Minibinder design against an Aristolochia fimbriata B3 domain-containing protein

The binder covers a surface of this B3 domain-containing protein made up of an arginine-rich stretch near the N-terminus, the hydrophobic face of the helix that follows, and nearby parts of the folded domain. The binder itself has 63 residues and forms two helices and a tail.

Target sequence: MEGEYPKCCRRKRSSVLVDLMEFLEAKRLKQEEEEPKLPKRRPDADLLEALTRSSDEDFTEPQWLGSKKMTKTDVDPHHHRRFFIPRTAIQRLKPHLRASEKSETEPLDAPGISVSVVDPSGTRRELKLKRWSSLNQWALIKGWQPLVEEDHLGIWAYRHGPHRQLALLLQRIHP

Starting binder: SKEEQVERMKQMMLAILNREYKGYKEDIKTAGGAELKYLKSERDRVSKAILQVKNGDFTEDDL

The two are predicted to dock like this:
């Protein structure tokens, strides 16, 4: 630690800062290691068939948003409060949002928008996409059902129905 | 809840990082030579860490 500083420097790193920077660096390196392993994907044919059966109306080609490594909370069968969507997936989603959808999601106090979500079993649910916290966290809420025993999910966006409602497709993927 | 614990962790990390960032900024005002180069490098490292905490995906696994 002391060998990292020029001898003439009057400011030394505090031990708290050193520990925090090491934690953040380790987290960053782990994320970079995992990110290249998760390929851009088209949805599985079986899930596309389930999507077709679960909708009476046309849908657009699903667009890949990214992947998520599931957390202990995400797979907890008793946790129905929310599902956090990765920041990179949200950044890829934003260009596809309508002006009205942006106005209902981007402000911290905005109510969110209704979205249709198809889970890996092919079950369709109506959830709400909302900004969760001031630290730019976004979530699916209002009826989230835990996806027990999932390890990695792919996330796609599409539009369906005559009003082109925003929809998400969640599918198990293997890195 | 675990969500509240993660949010508190992120807020604590930001409080530490912002304090250190301000300290480096103040010391830079009166530094020169090798010390100045070092302090600017450290300020920039801390600035990147602030962005990582603000924009990163943190979970209960990080607690």
């Amino acid at each position: 630690m002391e060998g990292e500083y020029p001898k003439c420097c009057r400011r030394k790193r505090s031990s708290v800062l050193v520990d925090l920077m090491e934690f953040l660096e380790a987290k960053r390196l782990k994320q970079e290691e995992e990110e290249p392993k998760l390929p851009k994907r088209r949805p599985d044919a079986d899930l596309l068939e389930a999507l077709t059966r679960s909708s009476d109306e046309d849908f657009t080609e699903p667009q890949w948003l990214g992947s998520k490594k599931m957390t202990k909370t995400d797979v907890d069968p008793h946790h129905h409060r929310r599902f956090f969507i990765p920041r990179t997936a949200i950044q890829r989603l934003k260009p596809h949002l309508r002006a009205s959808e942006k106005s209902e999601t981007e402000p911290l106090d905005a109510p969110g928008i209704s979205v249709s979500v198809v889970d890996p079993s092919g079950t369709r649910r109506e959830l709400k996409l909302k900004r969760w916290s001031s630290l730019n966290q976004w979530a699916l809420i209002k009826g989230w059902q835990p996806l027990v025993e999932e390890d990695h999910l792919g996330i796609w966006a599409y539009r369906h129905g005559p009003h082109r409602q925003l929809a998400l497709l969640l599918q198990r993927i293997h890195p | 809840s675990k969500e509240e614990q993660v949010e508190r962790m992120k807020q604590m990390m930001l409080a530490i990082l912002n304090r250190e960032y301000k300290g480096y900024k103040e010391d830079i005002k009166t530094a020169g030579g090798a010390e100045l180069k070092y302090l600017k490098s450290e300020r920039d490292r801390v600035s990147k860490a602030i962005l990582q905490v603000k924009n990163g995906d943190f979970t209960e696994d990080d607690l």

All structures here, and all judgments of whether binding rises, falls or holds, are computed rather than measured. Each variant is built on and compared with the parent, the best design up to that point. Edits always refer to the binder.

1. Y38E, E42Q and V46I alter the second helix. In the parent, Y38 lies against target Y5, P6 and C9, E42 forms a salt bridge with target R13, and V46 touches target L17. Binding is predicted to hold at about the same level, so the parent stays. E38 keeps target P6 and C9, Q42 only grazes R13, and I46 still meets L17. The lost contacts may be dispensable here, or offset by the other changes.

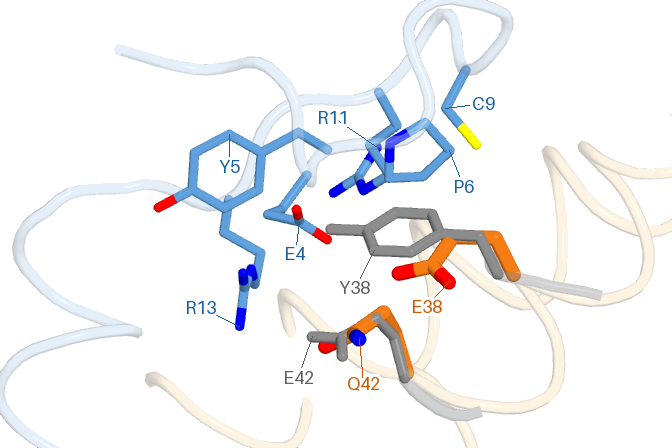
Y38E and E42Q near target Y5, P6, C9 and R13, with old side chains gray, new ones orange and target residues blue. In every panel, a dashed line is a polar contact in that particular model; only those that persist from model to model count as bonds in the text.

2. M13D, L14Y and A31E replace a methionine resting on target L20 and F23, a leucine on target L135, and an alanine at the edge of target R10. On this prediction, the edits would make binding weaker, and they are dropped. The model finds no reliable placement for the variant. One likely cost is putting a charged aspartate against a hydrophobic patch.

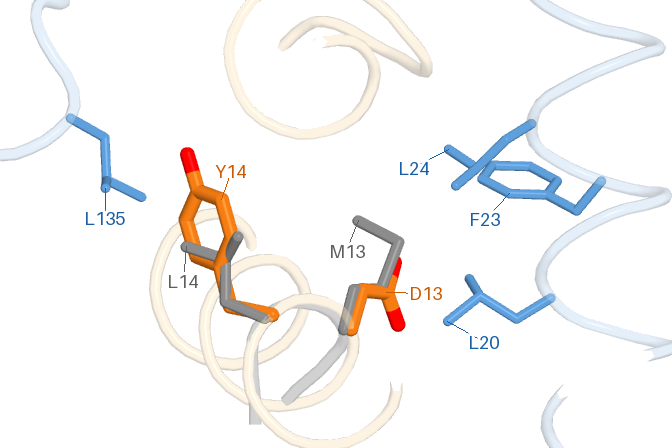
M13D and L14Y beside target L20, F23, L24 and L135.

3. A34K, K48Y and G56M act where the parent makes little contact: A34 brushes target C8, while K48 and G56 have no steady partner. Binding is expected to increase, and this variant becomes the parent. The binder shifts, with K34 on target C8, Y48 on T73, H79 and F84, and M56 on L24, K27 and R28. Binder R45 and L51 also gain contacts, while A49 and Q52 lose some. The added aromatic and hydrophobic packing probably helps, though no edit can be credited alone.

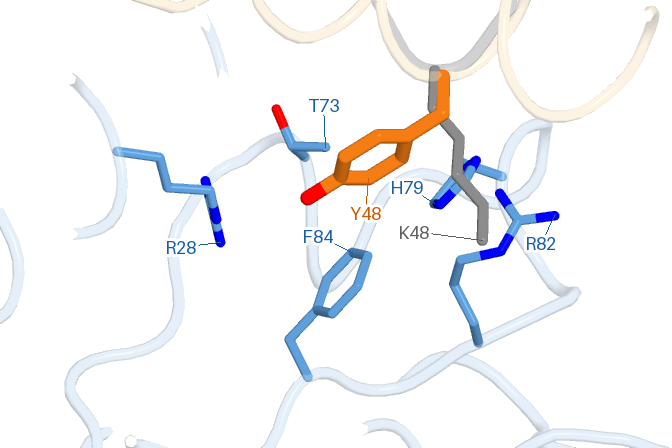
K48Y with target T73, H79, R82 and F84.

4. E35K and L51W come next. E35 touches target C9 and hydrogen-bonds to the backbone of R10, and L51 sits against target T73, D76 and H79. The predicted effect on binding is strongly negative, and neither edit is kept. No dependable pose emerges. Lysine may be repelled by the arginine-rich stretch, and tryptophan may be too large for the leucine's site.

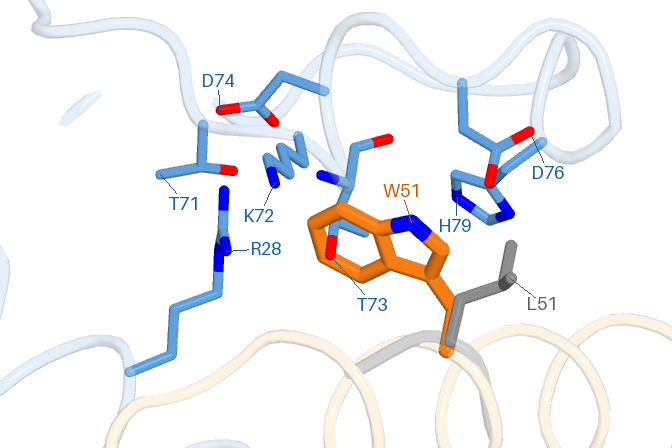
L51W among target T71, K72, T73, D76 and H79.

5. N55G removes a side chain touching target K72, and F58Y adds a hydroxyl to a ring lying on target F23, L24 and K27. Modelled binding worsens sharply, so the parent stands. The complex has no trustworthy arrangement. Glycine could loosen the end of the helix, and the hydroxyl could be costly to bury.

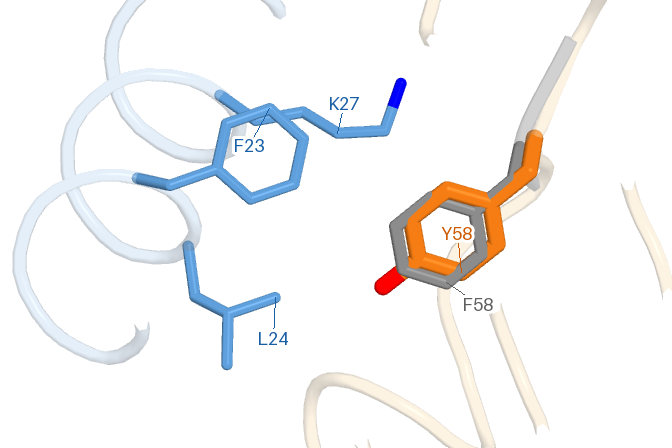
F58Y against target F23, L24 and K27.

6. E42K, V46G and D57G change the salt-bridge partner of target R13, the valine on target L17, and a tail residue whose backbone hydrogen-bonds to target K27. These edits would make binding much weaker in the prediction, and they are discarded. The binder cannot be placed with confidence. Since Q42 and I46 are tolerated together in variant 1, the trouble may be outright charge reversal, lost hydrophobic bulk, or the flexibility of two glycines.

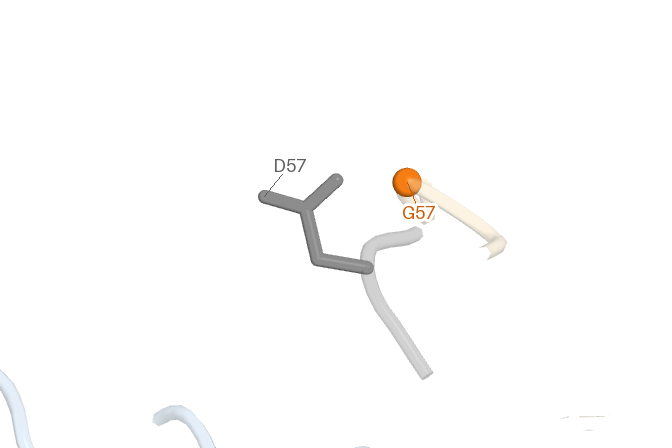
D57G, with no target residue near enough to be drawn.

7. E35D shortens the glutamate at target C9 and R10, and F58Y again alters the ring on target F23, L24 and K27. Binding is expected to fall far below the parent's, and the pair is set aside. The pose is again uncertain. Aspartate keeps the charge but may lack the reach. Alternatively, F58Y, shared with variant 5, could account for both results.

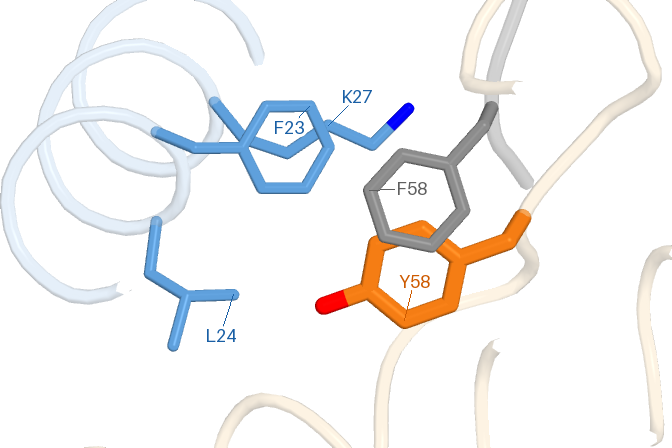
F58Y alongside target F23, L24 and K27.

8. E35N neutralizes and shortens the same glutamate, and A49E replaces an alanine in faint contact with target M21 and L24. The computed effect on binding is heavily negative, leaving the parent in place. No convincing complex forms in the model. Position 35 may need glutamate specifically, but a charge beside the target's hydrophobic helix face is an equally plausible cause.

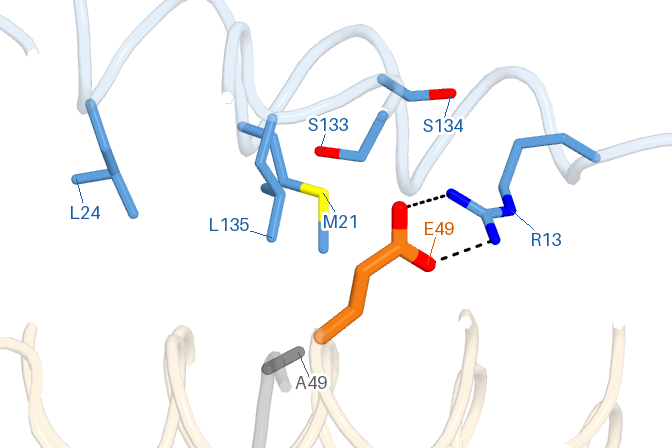
A49E near target R13, M21, L24 and L135.

9. G23W, A31R and D57Y introduce large side chains. G23 only skims target R11, A31 has no steady contact, and D57 bonds to target K27 through its backbone. Predicted binding worsens, and the edits are not carried forward. There is no reliable pose, and the sparse parent contacts do not explain the loss.

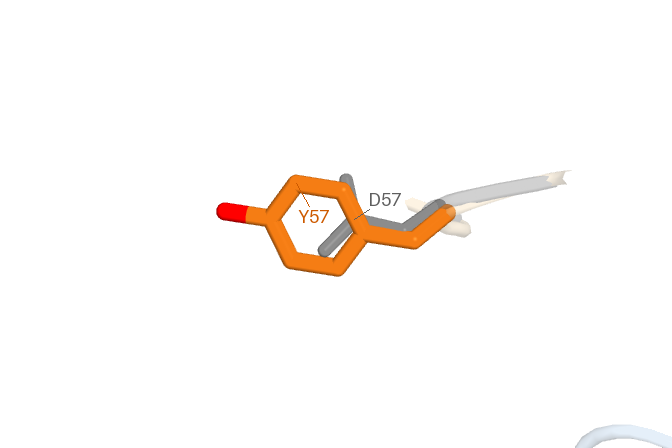
D57Y, with no target residue within drawing range.

10. G23K replaces the same glycine near target R11. R45M replaces an arginine that packs against target W132 and bonds to its backbone, but also sits close to the like charge of target R13. On this prediction, binding would be stronger, and the variant becomes the parent. K23 still hardly meets the target, whereas M45 packs against target R13, M21, W132 and S133. Binder N55 gains a hydrogen bond to target D76. Trading repulsion for nonpolar contact is a likely reason, though lysine may also steady the first helix better than glycine.

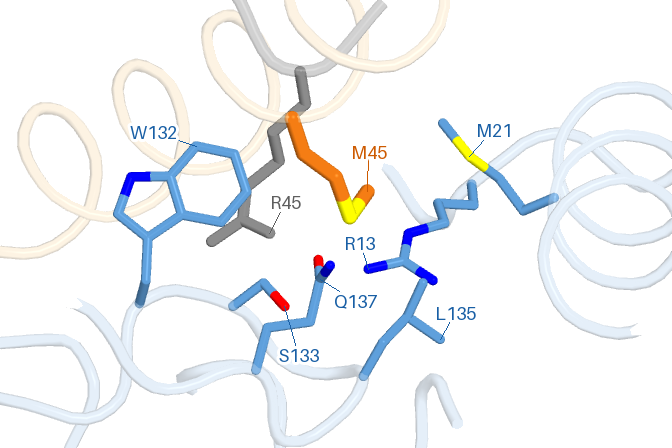
R45M among target R13, M21, W132, S133 and L135.

11. Q5K changes a residue with no steady target contact, and A49L enlarges an alanine now resting on target M21. Binding is expected to increase greatly, and both edits pass into the new parent. K5 remains without a partner, while L49 packs on target L24. New hydrogen bonds join binder S41 to target W132 and S134, and binder E42 to target S134. Leucine plausibly fills space against the target helix and settles the neighboring contacts, although it is not tested alone.

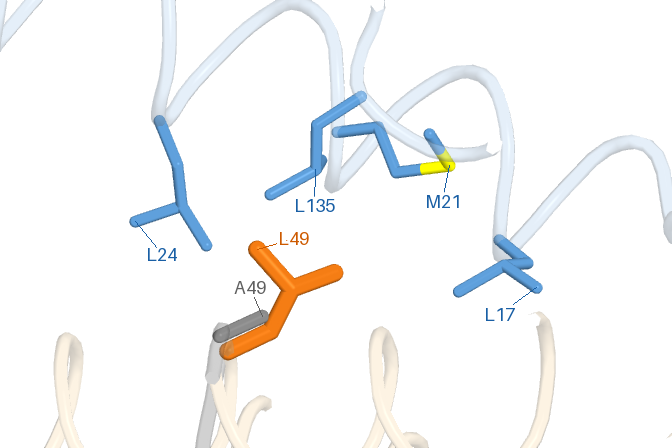
A49L facing target L17, M21, L24 and L135.

12. K37A trims a lysine with no steady contact, and L51E replaces the leucine on target T73, D76 and H78. The predicted effect on binding is strongly negative, so the parent is retained. E51 touches target H79 but lies near the like charge of D76, and binder S41 loses both hydrogen bonds. Repulsion between the acids is a reasonable explanation, though K37A may contribute.

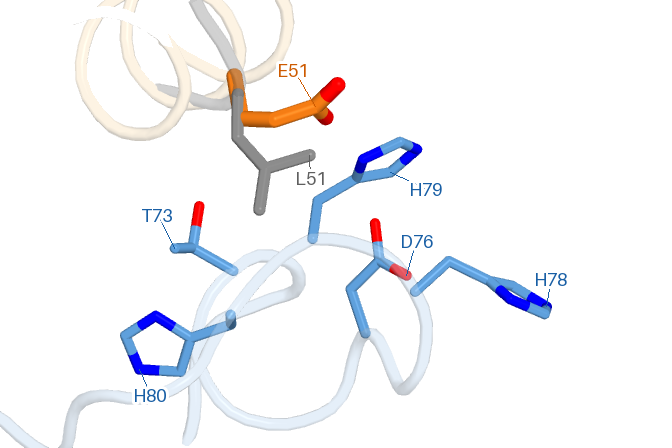
L51E near target T73, D76, H78 and H79.

13. K34E and K37A alter two lysines that lack steady contacts in this parent, and D44E lengthens an aspartate on target W132. Modelled binding worsens greatly, and the edits are dropped. E34 touches target P6, A37 grazes D109, and E44 stays on W132, but the S41 hydrogen bonds disappear. The contacts at the edited sites give no clear reason. K37A is shared with variant 12, so that lysine might matter indirectly.

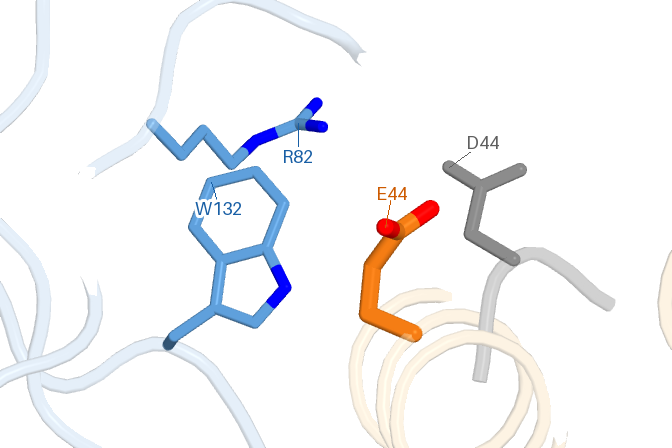
D44E beside target R82 and W132.

14. Y38L replaces the ring on target Y5, P6 and C9, and V46W enlarges the valine on target L17. The prediction makes binding much weaker, and the parent is unchanged. The binder shifts: L38 meets target P6, L108 and D109, and W46 spans L17, M21 and L135. Binder E42 loses its salt bridge to target R13, and binder E20 its hydrogen bond to target S14. Tryptophan may gain its packing by pushing the binder out of position.

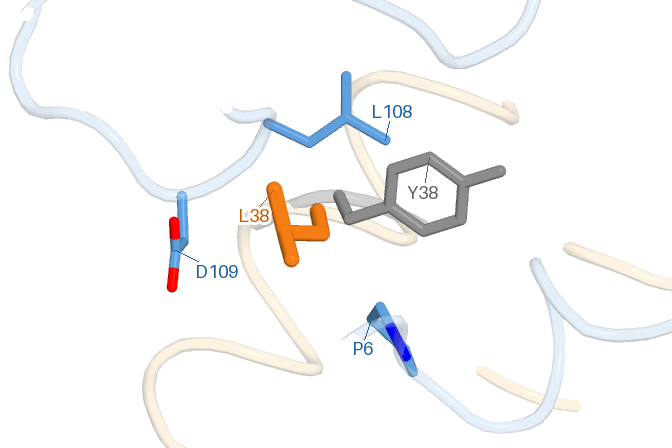
Y38L with target P6, L108 and D109.

15. T30S, L49I and M56F change a threonine lightly touching target R10, the leucine on target L24, and the methionine on target K27 and R28. Binding is expected to decrease steeply, and none of the edits is kept. S30 has no steady contact, I49 meets target M21 instead of L24, and F56 spreads over L24, K27, R28 and Q31. The hydrogen bonds from binder S41 and E42 to the target's W132–S134 segment vanish. Isoleucine's different branching or the rigid ring may disturb the fit.

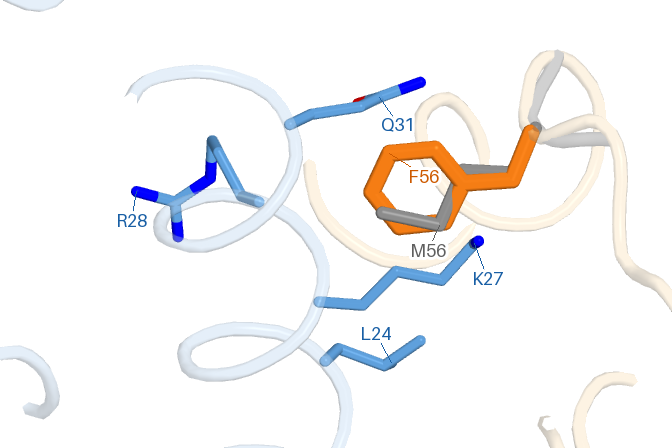
M56F against target L24, K27, R28 and Q31.

16. L17N replaces a leucine on target L20. N55Q lengthens an asparagine that touches target K72 and T73 and hydrogen-bonds to D76. The computed effect on binding is strongly negative, and the parent stays. N17 makes only glancing contact with target L17 and L20, Q55 bonds to target T71 and T73 instead of D76, and binder E20 and S41 lose hydrogen bonds. The new polar contacts apparently fail to make up for the lost packing and bonds.

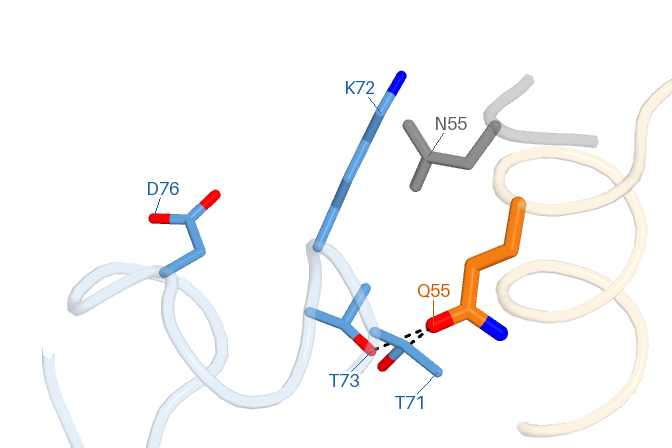
N55Q near target T71, K72, T73 and D76.

The best design overall is variant 11, which carries Q5K, G23K, A34K, R45M, K48Y, A49L and G56M. It is predicted to bind far better than the start, with a confidently modelled interface.

Final binder: SKEEKVERMKQMMLAILNREYKKYKEDIKTAGGKELKYLKSERDMVSYLILQVKNMDFTEDDL

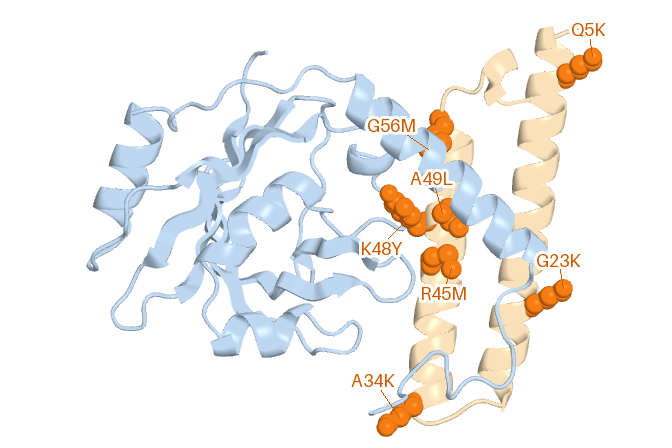
The final complex, with the target pale blue, the binder pale orange and side chains that differ from the start as orange spheres.

The predictions favor nonpolar side chains along the target's helix: binder M13, I16, L17, V46, L49, V53 and F58 cover target V16, L17, L20, F23 and L24, and M56 lies along K27 and R28. Acidic residues suit the target's basic sites, with binder E20 and D27 at R11, E35 at R10, E42 at R13 and D62 at K27, although one variant tolerates glutamine at 42.

Around target W132, the predictions favor an uncharged, flexible methionine at binder position 45, an aromatic ring at 48, and a serine at 41 whose hydrogen bonds stay intact. Near target T73 and D76, they favor leucine at 51 and asparagine at 55.

They disfavor like charges next to target R13 or D76, polar groups on the hydrophobic face, new glycines, and tryptophan at 46 or 51. Even conservative changes at 35, 49, 55 and 58 occur only in poorer variants. Because every variant combines edits, these preferences remain inferences about individual positions.